# A minibinder for the catalytic subunit of molybdopterin synthase

The target was the catalytic subunit of molybdopterin synthase from Hyphomicrobiales, an enzyme of molybdenum cofactor biosynthesis.

Target sequence: MTIIPTIRVQREDFDLQTEVDRLSKGKPGIGAVVTFSGLCRDEGGTLSALELEHYPGMAEAEMTRIGELAIERFGLNGLTAIHRFGKIAAGENIVLVVAAAPHRQAAFDGANFVMDFLKTSAPFWKKEHGKDGHSGEWVPAKDTDDKARDRWK

Its site combined a hydrophobic patch (Tyr55, Met58, Pro123 and Trp125), a helix bearing Glu62 and Arg65, and a loop around Pro140. The binder was a helical protein of 94 residues.

Starting sequence: SNMEKVAEELLELMEKGEEKKFFKIISSLSNEELFELKKAIKKEIEENPALADLIELLEKQAKEFKEKNVEEKRSLIKAMIMLMMNRIREARNQ

Modelled complex:
Amino acid sequence: MTIIPTIRVQREDFDLQTEVDRLSKGKPGIGAVVTFSGLCRDEGGTLSALELEHYPGMAEAEMTRIGELAIERFGLNGLTAIHRFGKIAAGENIVLVVAAAPHRQAAFDGANFVMDFLKTSAPFWKKEHGKDGHSGEWVPAKDTDDKARDRWK
Amino acid sequence: SNMEKVAEELLELMEKGEEKKFFKIISSLSNEELFELKKAIKKEIEENPALADLIELLEKQAKEFKEKNVEEKRSLIKAMIMLMMNRIREARNQ
């Protein structure tokens, strides 16, 4: 009866279609699936990789809380959120959110809600590694301002 | 205490979106200061029933604290501080 989000924080890459199938296959009550893929973007051509770190257990707990909120608020049939850590090359996957719902608006809202909160609330740090071999300092991972999260109040 | 003042300053910085200043302060603190900061922030969370689930999570993580080396302990305390402050900000905006 209770729908529980699938939350993984992992070094390994993931497969989008596998995760979509896992969430939606054989469930005819699902009418919409929305995915968001966050990729390591090489802005300006100088980035070799992002290094992402978290404290084990805490990121997963916060992502689970966020996923549970989304499921309840939007009536989702399922939610999957996978966030990677470690050294991630430019162009590679960082994060995946899959939201399944009876209708498209709930699926869109669920995926957006999760991403907005994940970017502002999940405890990840990042370090940029340049193609020239220079590395930046450890900083918080992508800190979207609170306004993105606040629109879900 | 000094750390209670630091906690309030950090909350203001977080509310203003001053993320670089926030993390500069966190990075400048000694391990002892970070521990005291965590305690000061936790005290505020304990006064808010809406954050009871966070206390449970923090206590679960703290049980493994003794087994961590110095670097792991510092990382854990920073993660706890960040999570606590994000949740306080979230609660204040309700």
């Amino acid at each position: 009866m209770t729908i529980i989000p699938t939350i993984r924080v992992q070094r390994e890459d993931f497969d989008l279609q596998t995760e979509v199938d896992r969430l939606s296959k054989g469930k005819p009550g699902i009418g919409a699936v929305v995915t968001f893929s966050g990729l390591c973007r090489d802005e300006g051509g100088t980035l070799s990789a992002l290094e992402l770190e978290h404290y084990p257990g805490m990121a997963e707990a916060e992502m689970t809380r966020i996923g549970e909120l989304a499921i309840e608020r939007f009536g989702l049939n399922g939610l999957t959120a996978i966030h990677r850590f470690g050294k991630i090359a430019a162009g590679e996957n960082i994060v995946l959110v899959v939201a399944a719902a009876p209708h498209r608006q709930a699926a869109f809202d669920g995926a957006n809600f999760v991403m907005d909160f994940l970017k502002t609330s999940a405890p990840f740090w990042k370090k940029e590694h340049g193609k020239d071999g220079h590395s930046g300092e450890w900083v918080p991972a992508k800190d979207t301002d609170d306004k993105a999260r606040d629109r879900w109040k | 205490s000094n750390m209670e003042k630091v906690a309030e300053e950090l909350l203001e910085l977080m509310e203003k979106g001053e993320e670089k200043k926030f993390f500069k302060i966190i990075s400048s603190l000694s391990n002892e200061e970070l521990f005291e900061l965590k305690k000061a922030i936790k005290k505020e969370i304990e006064e808010n029933p809406a954050l009871a689930d966070l206390i449970e999570l923090l206590e679960k993580q703290a049980k493994e604290f003794k087994e961590k080396n110095v670097e792991e302990k510092r990382s854990l305390i920073k993660a706890m501080i960040m999570l606590m402050m994000n949740r306080i900000r979230e609660a204040r905006n309700q």

The binder's fifth helix supplied most of the interface, assisted by its second and fourth. All structures and binding outcomes described here came from prediction rather than measurement.

## The charged end of helix 5

The first variant combined Arg87→Asp and Arg89→Asn, a predicted loss for binding. Binder Arg87 had rested against target Arg65, and binder Arg89 had formed a salt bridge with target Asp146. The variant could not be placed reliably on the target. Losing that bridge or bringing an acid near target Glu62 may have been responsible.

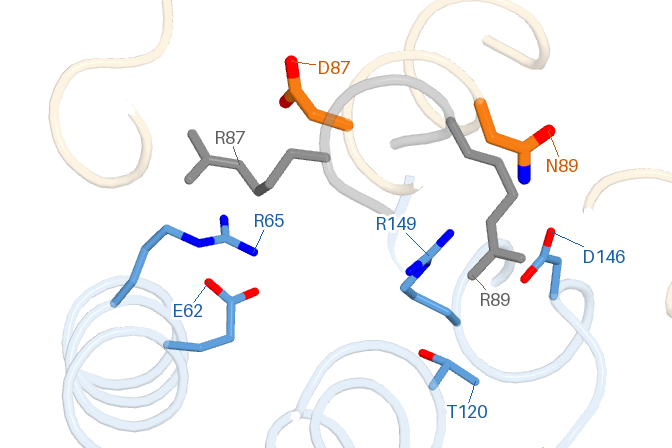
Arg87→Asp and Arg89→Asn overlaid on the earlier pose, with old side chains gray, new ones orange, and target residues, including Glu62, Arg65 and Asp146, blue. These views use one predicted model apiece and draw its polar contacts as dashes; only those that persist from model to model count as bonds in the text.

## The helix face opposite target Tyr55

With Lys68→Ser and Ala79→Trp, the binder was expected to bind more loosely, and the starting design was kept. Binder Lys68 had hydrogen-bonded to target Tyr55, while binder Ala79 had only grazed the hydrophobic patch. No dependable complex emerged to distinguish a lost hydrogen bond from an oversized ring.

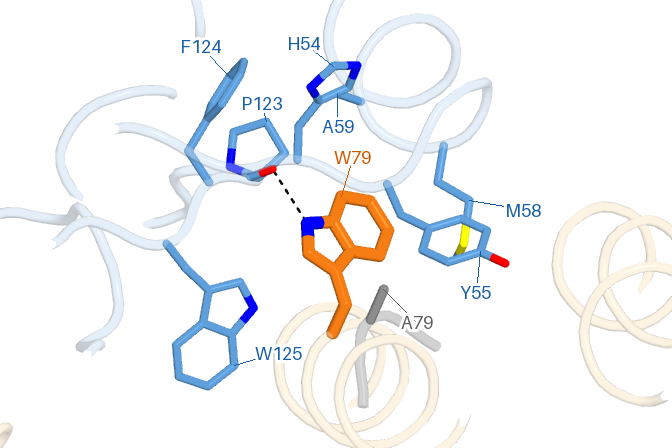
Ala79→Trp among target Tyr55, Met58, Pro123 and Trp125.

For Ala79→Phe alone, predicted affinity was higher. The ring lay against target Glu53, His54, Tyr55 and Trp125, apparently filling space that alanine had left open. Binder Phe22 and Phe23 also gained contacts along the target's Pro140 loop. This variant became the working design.

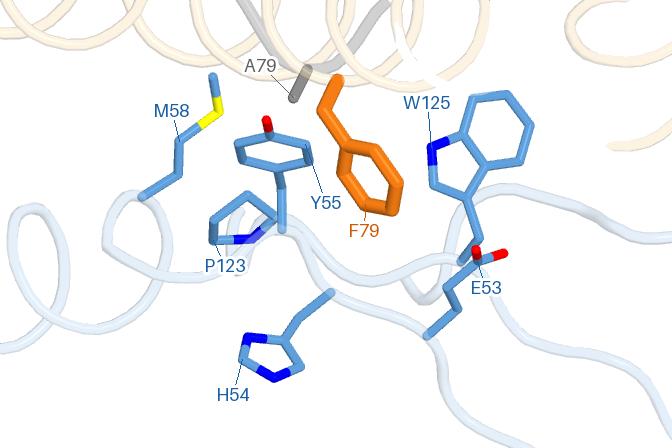
Ala79→Phe beside target Glu53, His54, Tyr55 and Trp125.

According to the prediction, Ser75→Ala made the binder worse at holding the target. The serine had only brushed target Glu53 and Tyr55, and the variant's placement was uncertain, so the contacts offered little explanation.

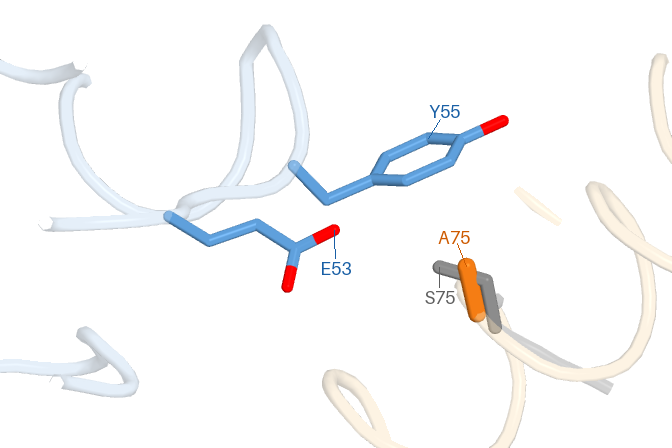
Ser75→Ala near target Glu53 and Tyr55.

Gln61→Met with Phe79→Ala was a large loss for computed binding and gave no trustworthy complex. Binder Gln61 had leaned on target Met58. The variant altered that side chain while removing the ring beside target Tyr55 and Trp125, and either change could have contributed.

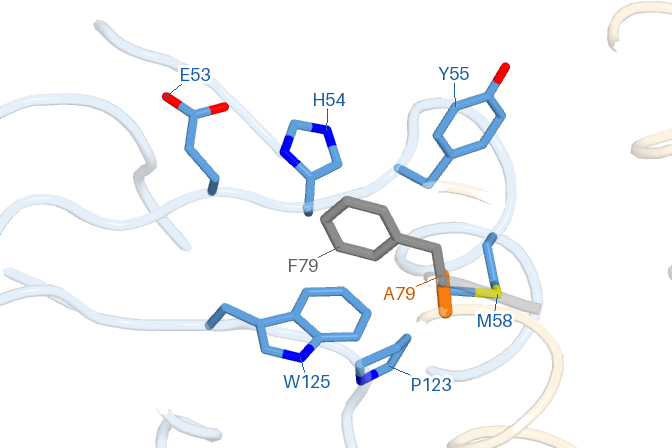
Phe79→Ala facing target Tyr55, Met58 and Trp125.

## Along the target helix from Met58 to Arg65

Carrying Arg87→Val, the binder was predicted to bind far more loosely, with no well-defined position. In the working design, Arg87 formed a salt bridge with target Glu62 and lay against target Arg65 despite their like charges. Valine presumably lacked both the reach and the charge for this role.

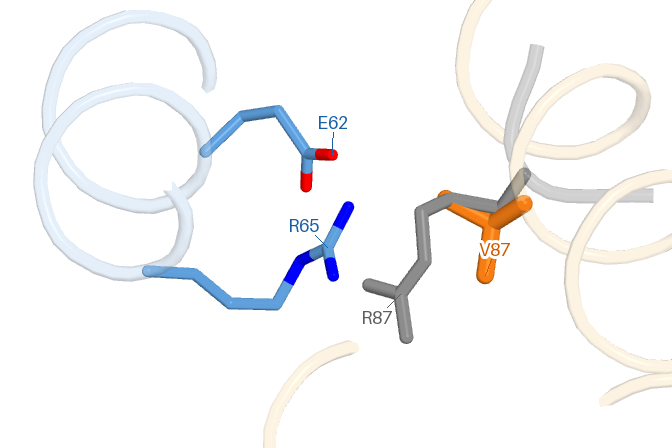
Arg87→Val opposite target Glu62 and Arg65.

The variant pairing Gln61→Met with Ser75→Ala had far lower modelled affinity than the working design and no reliable docking arrangement. Because Ser75→Ala alone had cost less, replacing the polar glutamine beside target Met58 probably added to the damage.

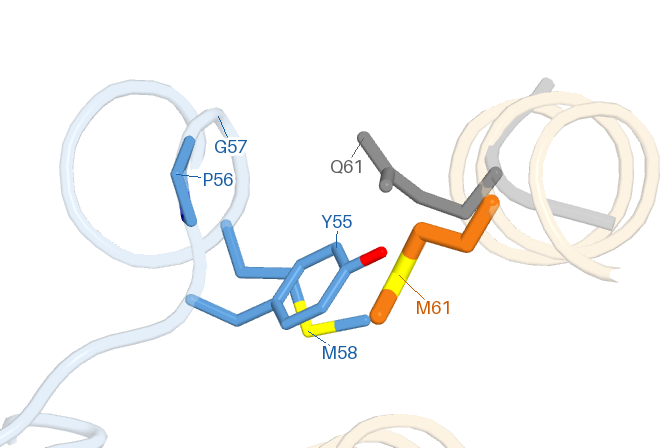
Gln61→Met overlaid on the earlier pose, beside target Tyr55, Pro56, Gly57 and Met58.

In the prediction, Met80→Tyr left the binder much worse at gripping the target. Binder Met80 had nestled against target Met58. A rigid ring with a hydroxyl may have fitted poorly where a flexible chain had served, although the complex was too uncertain to show this.

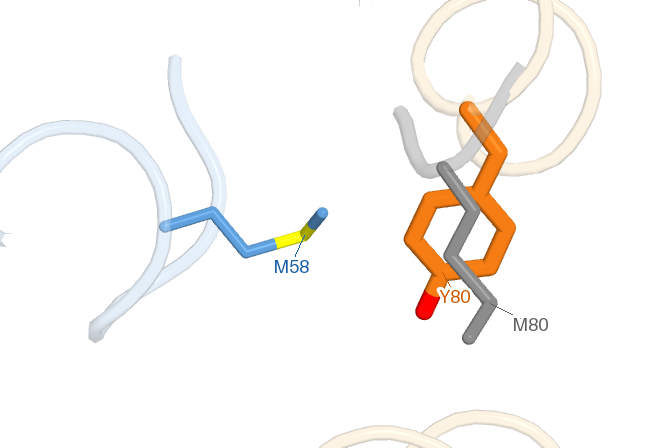
Met80→Tyr next to target Met58.

Leu57→Lys was a large predicted loss for binding. Binder Leu57 had covered target Ala61, whose methyl group offers nothing to compensate a charge. That mismatch may explain why the variant found no convincing position.

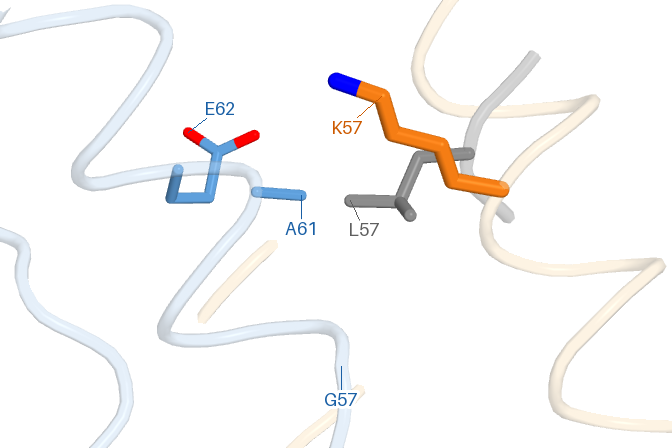
Leu57→Lys near target Gly57, Ala61 and Glu62.

With Glu12→Lys and Gln61→Met, the binder was expected to bind more weakly, and its placement was unresolved. Binder Glu12 had made no lasting target contact. Suspicion therefore fell on the change beside target Met58, though an indirect effect of the charge reversal remained possible.

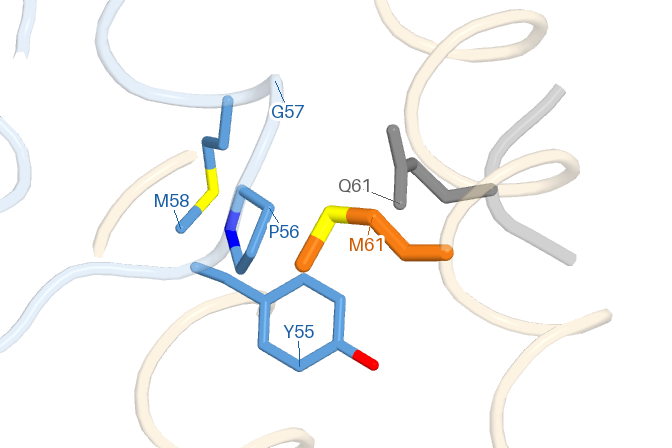
Gln61→Met alongside target Tyr55, Pro56, Gly57 and Met58.

## The flanks of the interface

For Leu76→Ala, computed affinity was similar to that of the working design, which retained leucine. Alanine still touched target Tyr55, suggesting that bulk was dispensable here, although binder Phe23 lost contact with target Val139.

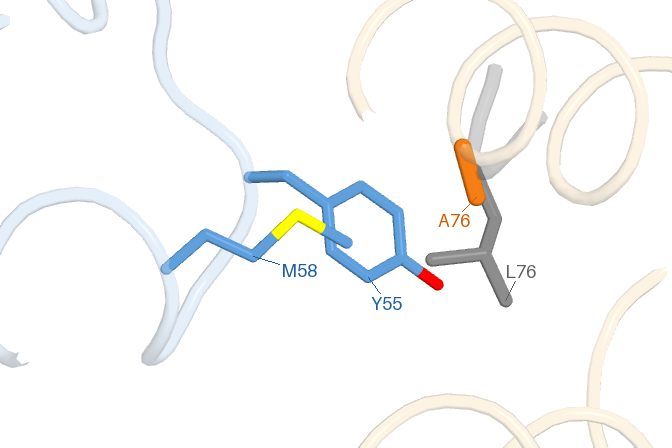
Leu76→Ala beside target Tyr55 and Met58.

Met14→Gln and Glu19→Phe were predicted to make the binder no better or worse at holding the target, and neither was kept. Binder residue 14 lost its packing and backbone hydrogen bond with target Lys142, while binder residue 19 exchanged target Val139 for Pro140 and Lys142. Binder Asn86 gained a hydrogen bond to that lysine, and binder Leu83 left target Met58. These changes may have cancelled out.

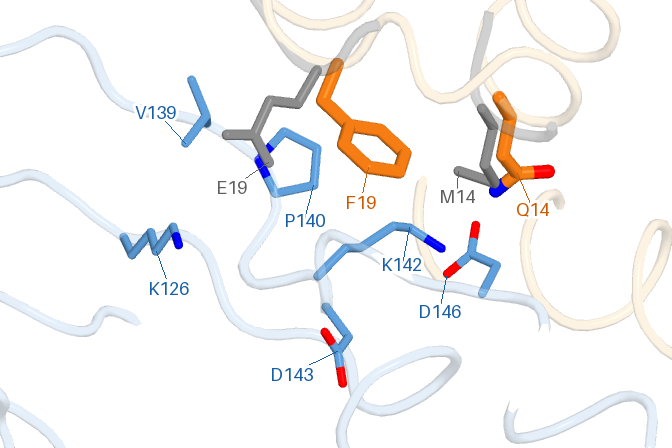
Met14→Gln and Glu19→Phe by target Val139, Pro140 and Lys142.

Asp53→Glu with Arg87→Lys was a large loss for modelled binding, leaving no credible complex even though both charges were conserved. Binder Asp53 already sat near target Glu62, so a longer acid may have increased repulsion. Alternatively, lysine may have failed to reproduce the arginine's salt bridge with that glutamate.

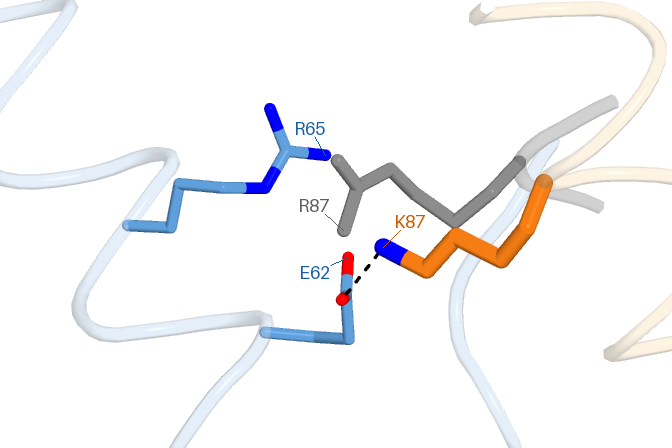
Arg87→Lys facing target Glu62 and Arg65.

## The hydrophobic patch and nearby binder positions

With Ser75→Ala and Met85→Ala, the binder was predicted to bind far more tightly, and both joined Phe79 in the working design. Binder Ala75 settled against target Tyr55, which lost its hydrogen bond to binder Lys68. Binder Met14, Glu19 and Lys20 gained contacts with target Trp125, Pro140 and Glu137, respectively. Since Ser75→Ala alone had been unfavorable, Met85→Ala made the difference in this pairing. Binder residue 85 had no steady target contact before or after, so its effect was probably indirect.

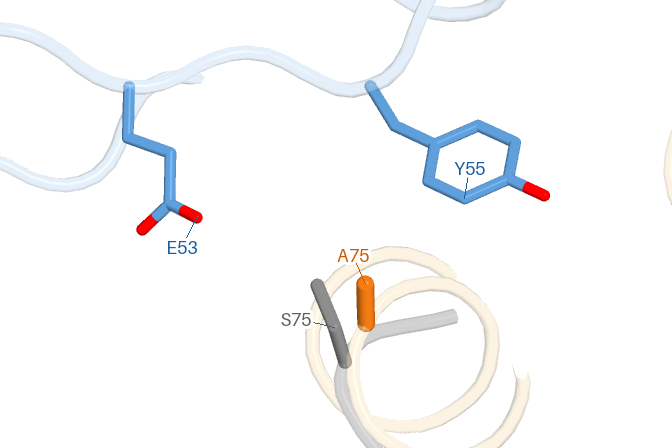
Ser75→Ala alongside target Glu53 and Tyr55.

On this background, Gln61→Met with Phe79→Ala gave far lower predicted affinity, and the binder shifted. Its Gln61 had hydrogen-bonded to the backbone of target Pro56, a bond methionine did not replace. Its Ala79 still touched target Met58 and Trp125 but could not match the ring's reach to Glu53, His54, Tyr55 and Phe124.

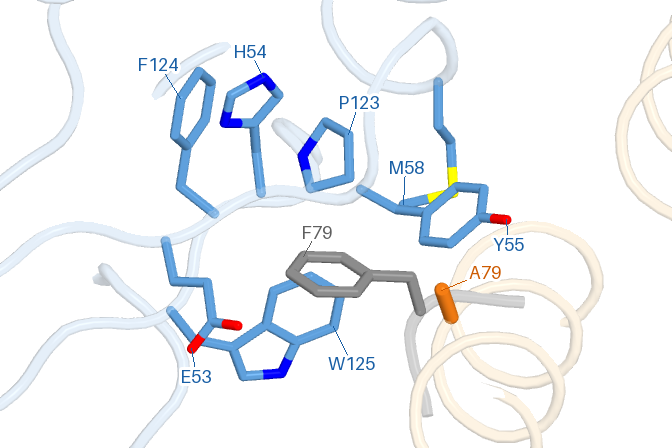
Phe79→Ala among target Tyr55, Met58, Phe124 and Trp125.

According to the prediction, Phe79→Ala alone made the binder much worse at holding the target. The same ring contacts disappeared and the binder again shifted, its Met14 leaving target Trp125 and its Glu19 leaving target Val139 and Pro140. Removing the ring was thus sufficient for a large loss in this setting.

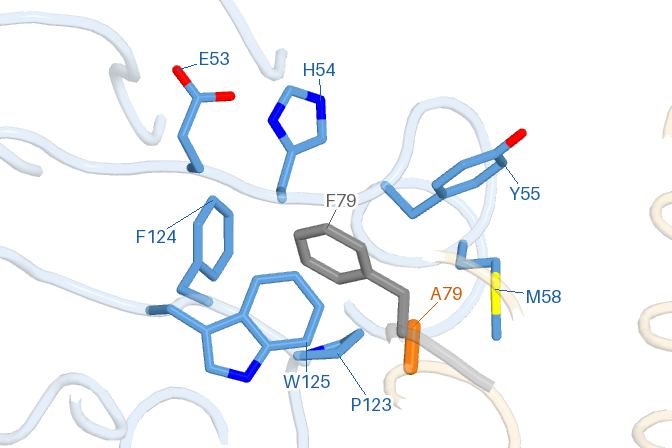
Phe79→Ala near target Glu53, His54, Tyr55 and Trp125.

Asn69→Ser with Phe79→Ala was a predicted gain for binding and became the working design. Binder Ala79 now met target Met58 and Pro123. Binder Lys68 recovered its hydrogen bond to target Tyr55 and binder Phe23 reached target Val139 and Pro140, while binder Lys78 lost a salt bridge with target Glu53.

Comparison with the preceding variant pointed to Asn69→Ser as the difference. The contacts did not explain why, since this loop residue had no steady hold on the target and the Lys68 and Phe23 gains had also appeared without it. It may have altered how helix 5 was seated.

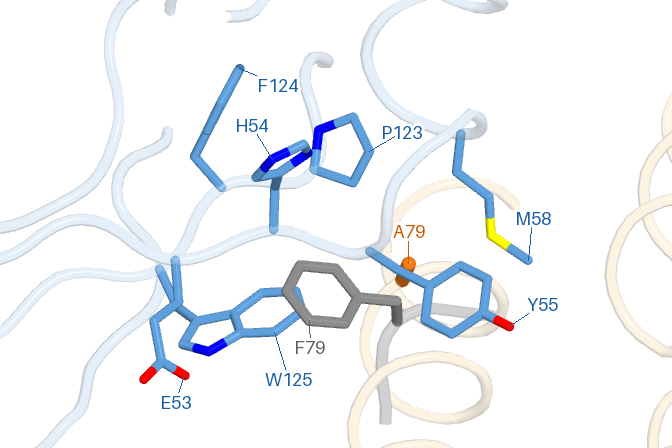
Phe79→Ala opposite target Tyr55, Met58, Pro123 and Trp125.

With Leu57→Ser and Met82→Tyr, the binder was expected to bind far more loosely and could not be positioned with confidence. Binder Leu57 had covered target Ala61, and binder Met82 had fitted among target Pro123, Trp125 and Pro140. Lost hydrophobic contact, crowding by tyrosine, or both may have been the cause.

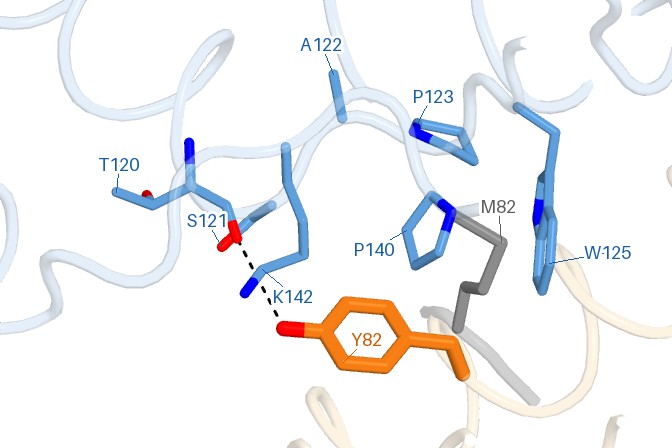
Met82→Tyr among target Pro123, Trp125 and Pro140.

## The interface as a whole

The best design carried Asn69→Ser, Ser75→Ala and Met85→Ala, with residue 79 back at alanine. It was predicted to bind far better than the starting design, through a confidently modelled interface.

Final sequence: SNMEKVAEELLELMEKGEEKKFFKIISSLSNEELFELKKAIKKEIEENPALADLIELLEKQAKEFKEKSVEEKRALIKAMIMLMANRIREARNQ

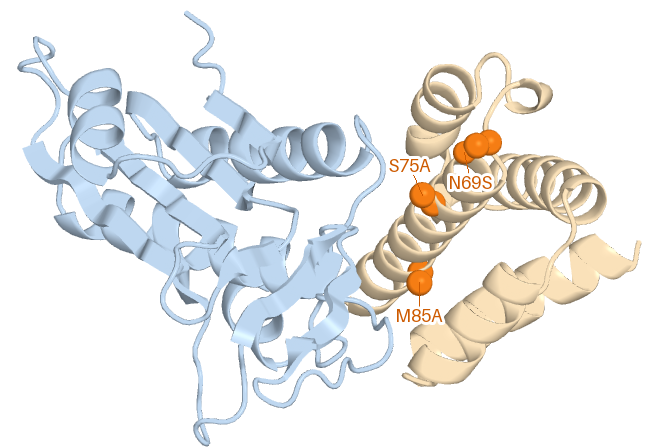
The final complex, with the target pale blue, the binder pale orange, and side chains differing from the start as orange spheres.

The predictions favored a nonpolar face on binder helix 5 over target Tyr55, Met58, Pro123 and Trp125. It comprised binder Ala75, Ala79, flexible Met80 and Met82, Leu83, and Leu76, where alanine was also tolerated. Binder Leu57 and Phe23 extended this hydrophobic coverage to target Ala61 and the Pro140 loop. Around it, the favored design kept polar Gln61 and Lys68 beside target Tyr55, and paired its Arg87 with target Glu62 and its Glu90 with target Arg65 and Arg149.

On the binder, the predictions disfavored lysine at 57, tyrosine at 80, and every variant replacing Gln61 or Arg87, although Gln61 was never changed alone. Other preferences depended on context: Ala75 was favored only alongside Ala85, and phenylalanine was preferred at 79 until Ser69 accompanied the alanine. Small side chains facing this patch were therefore best chosen together with residues outside the interface.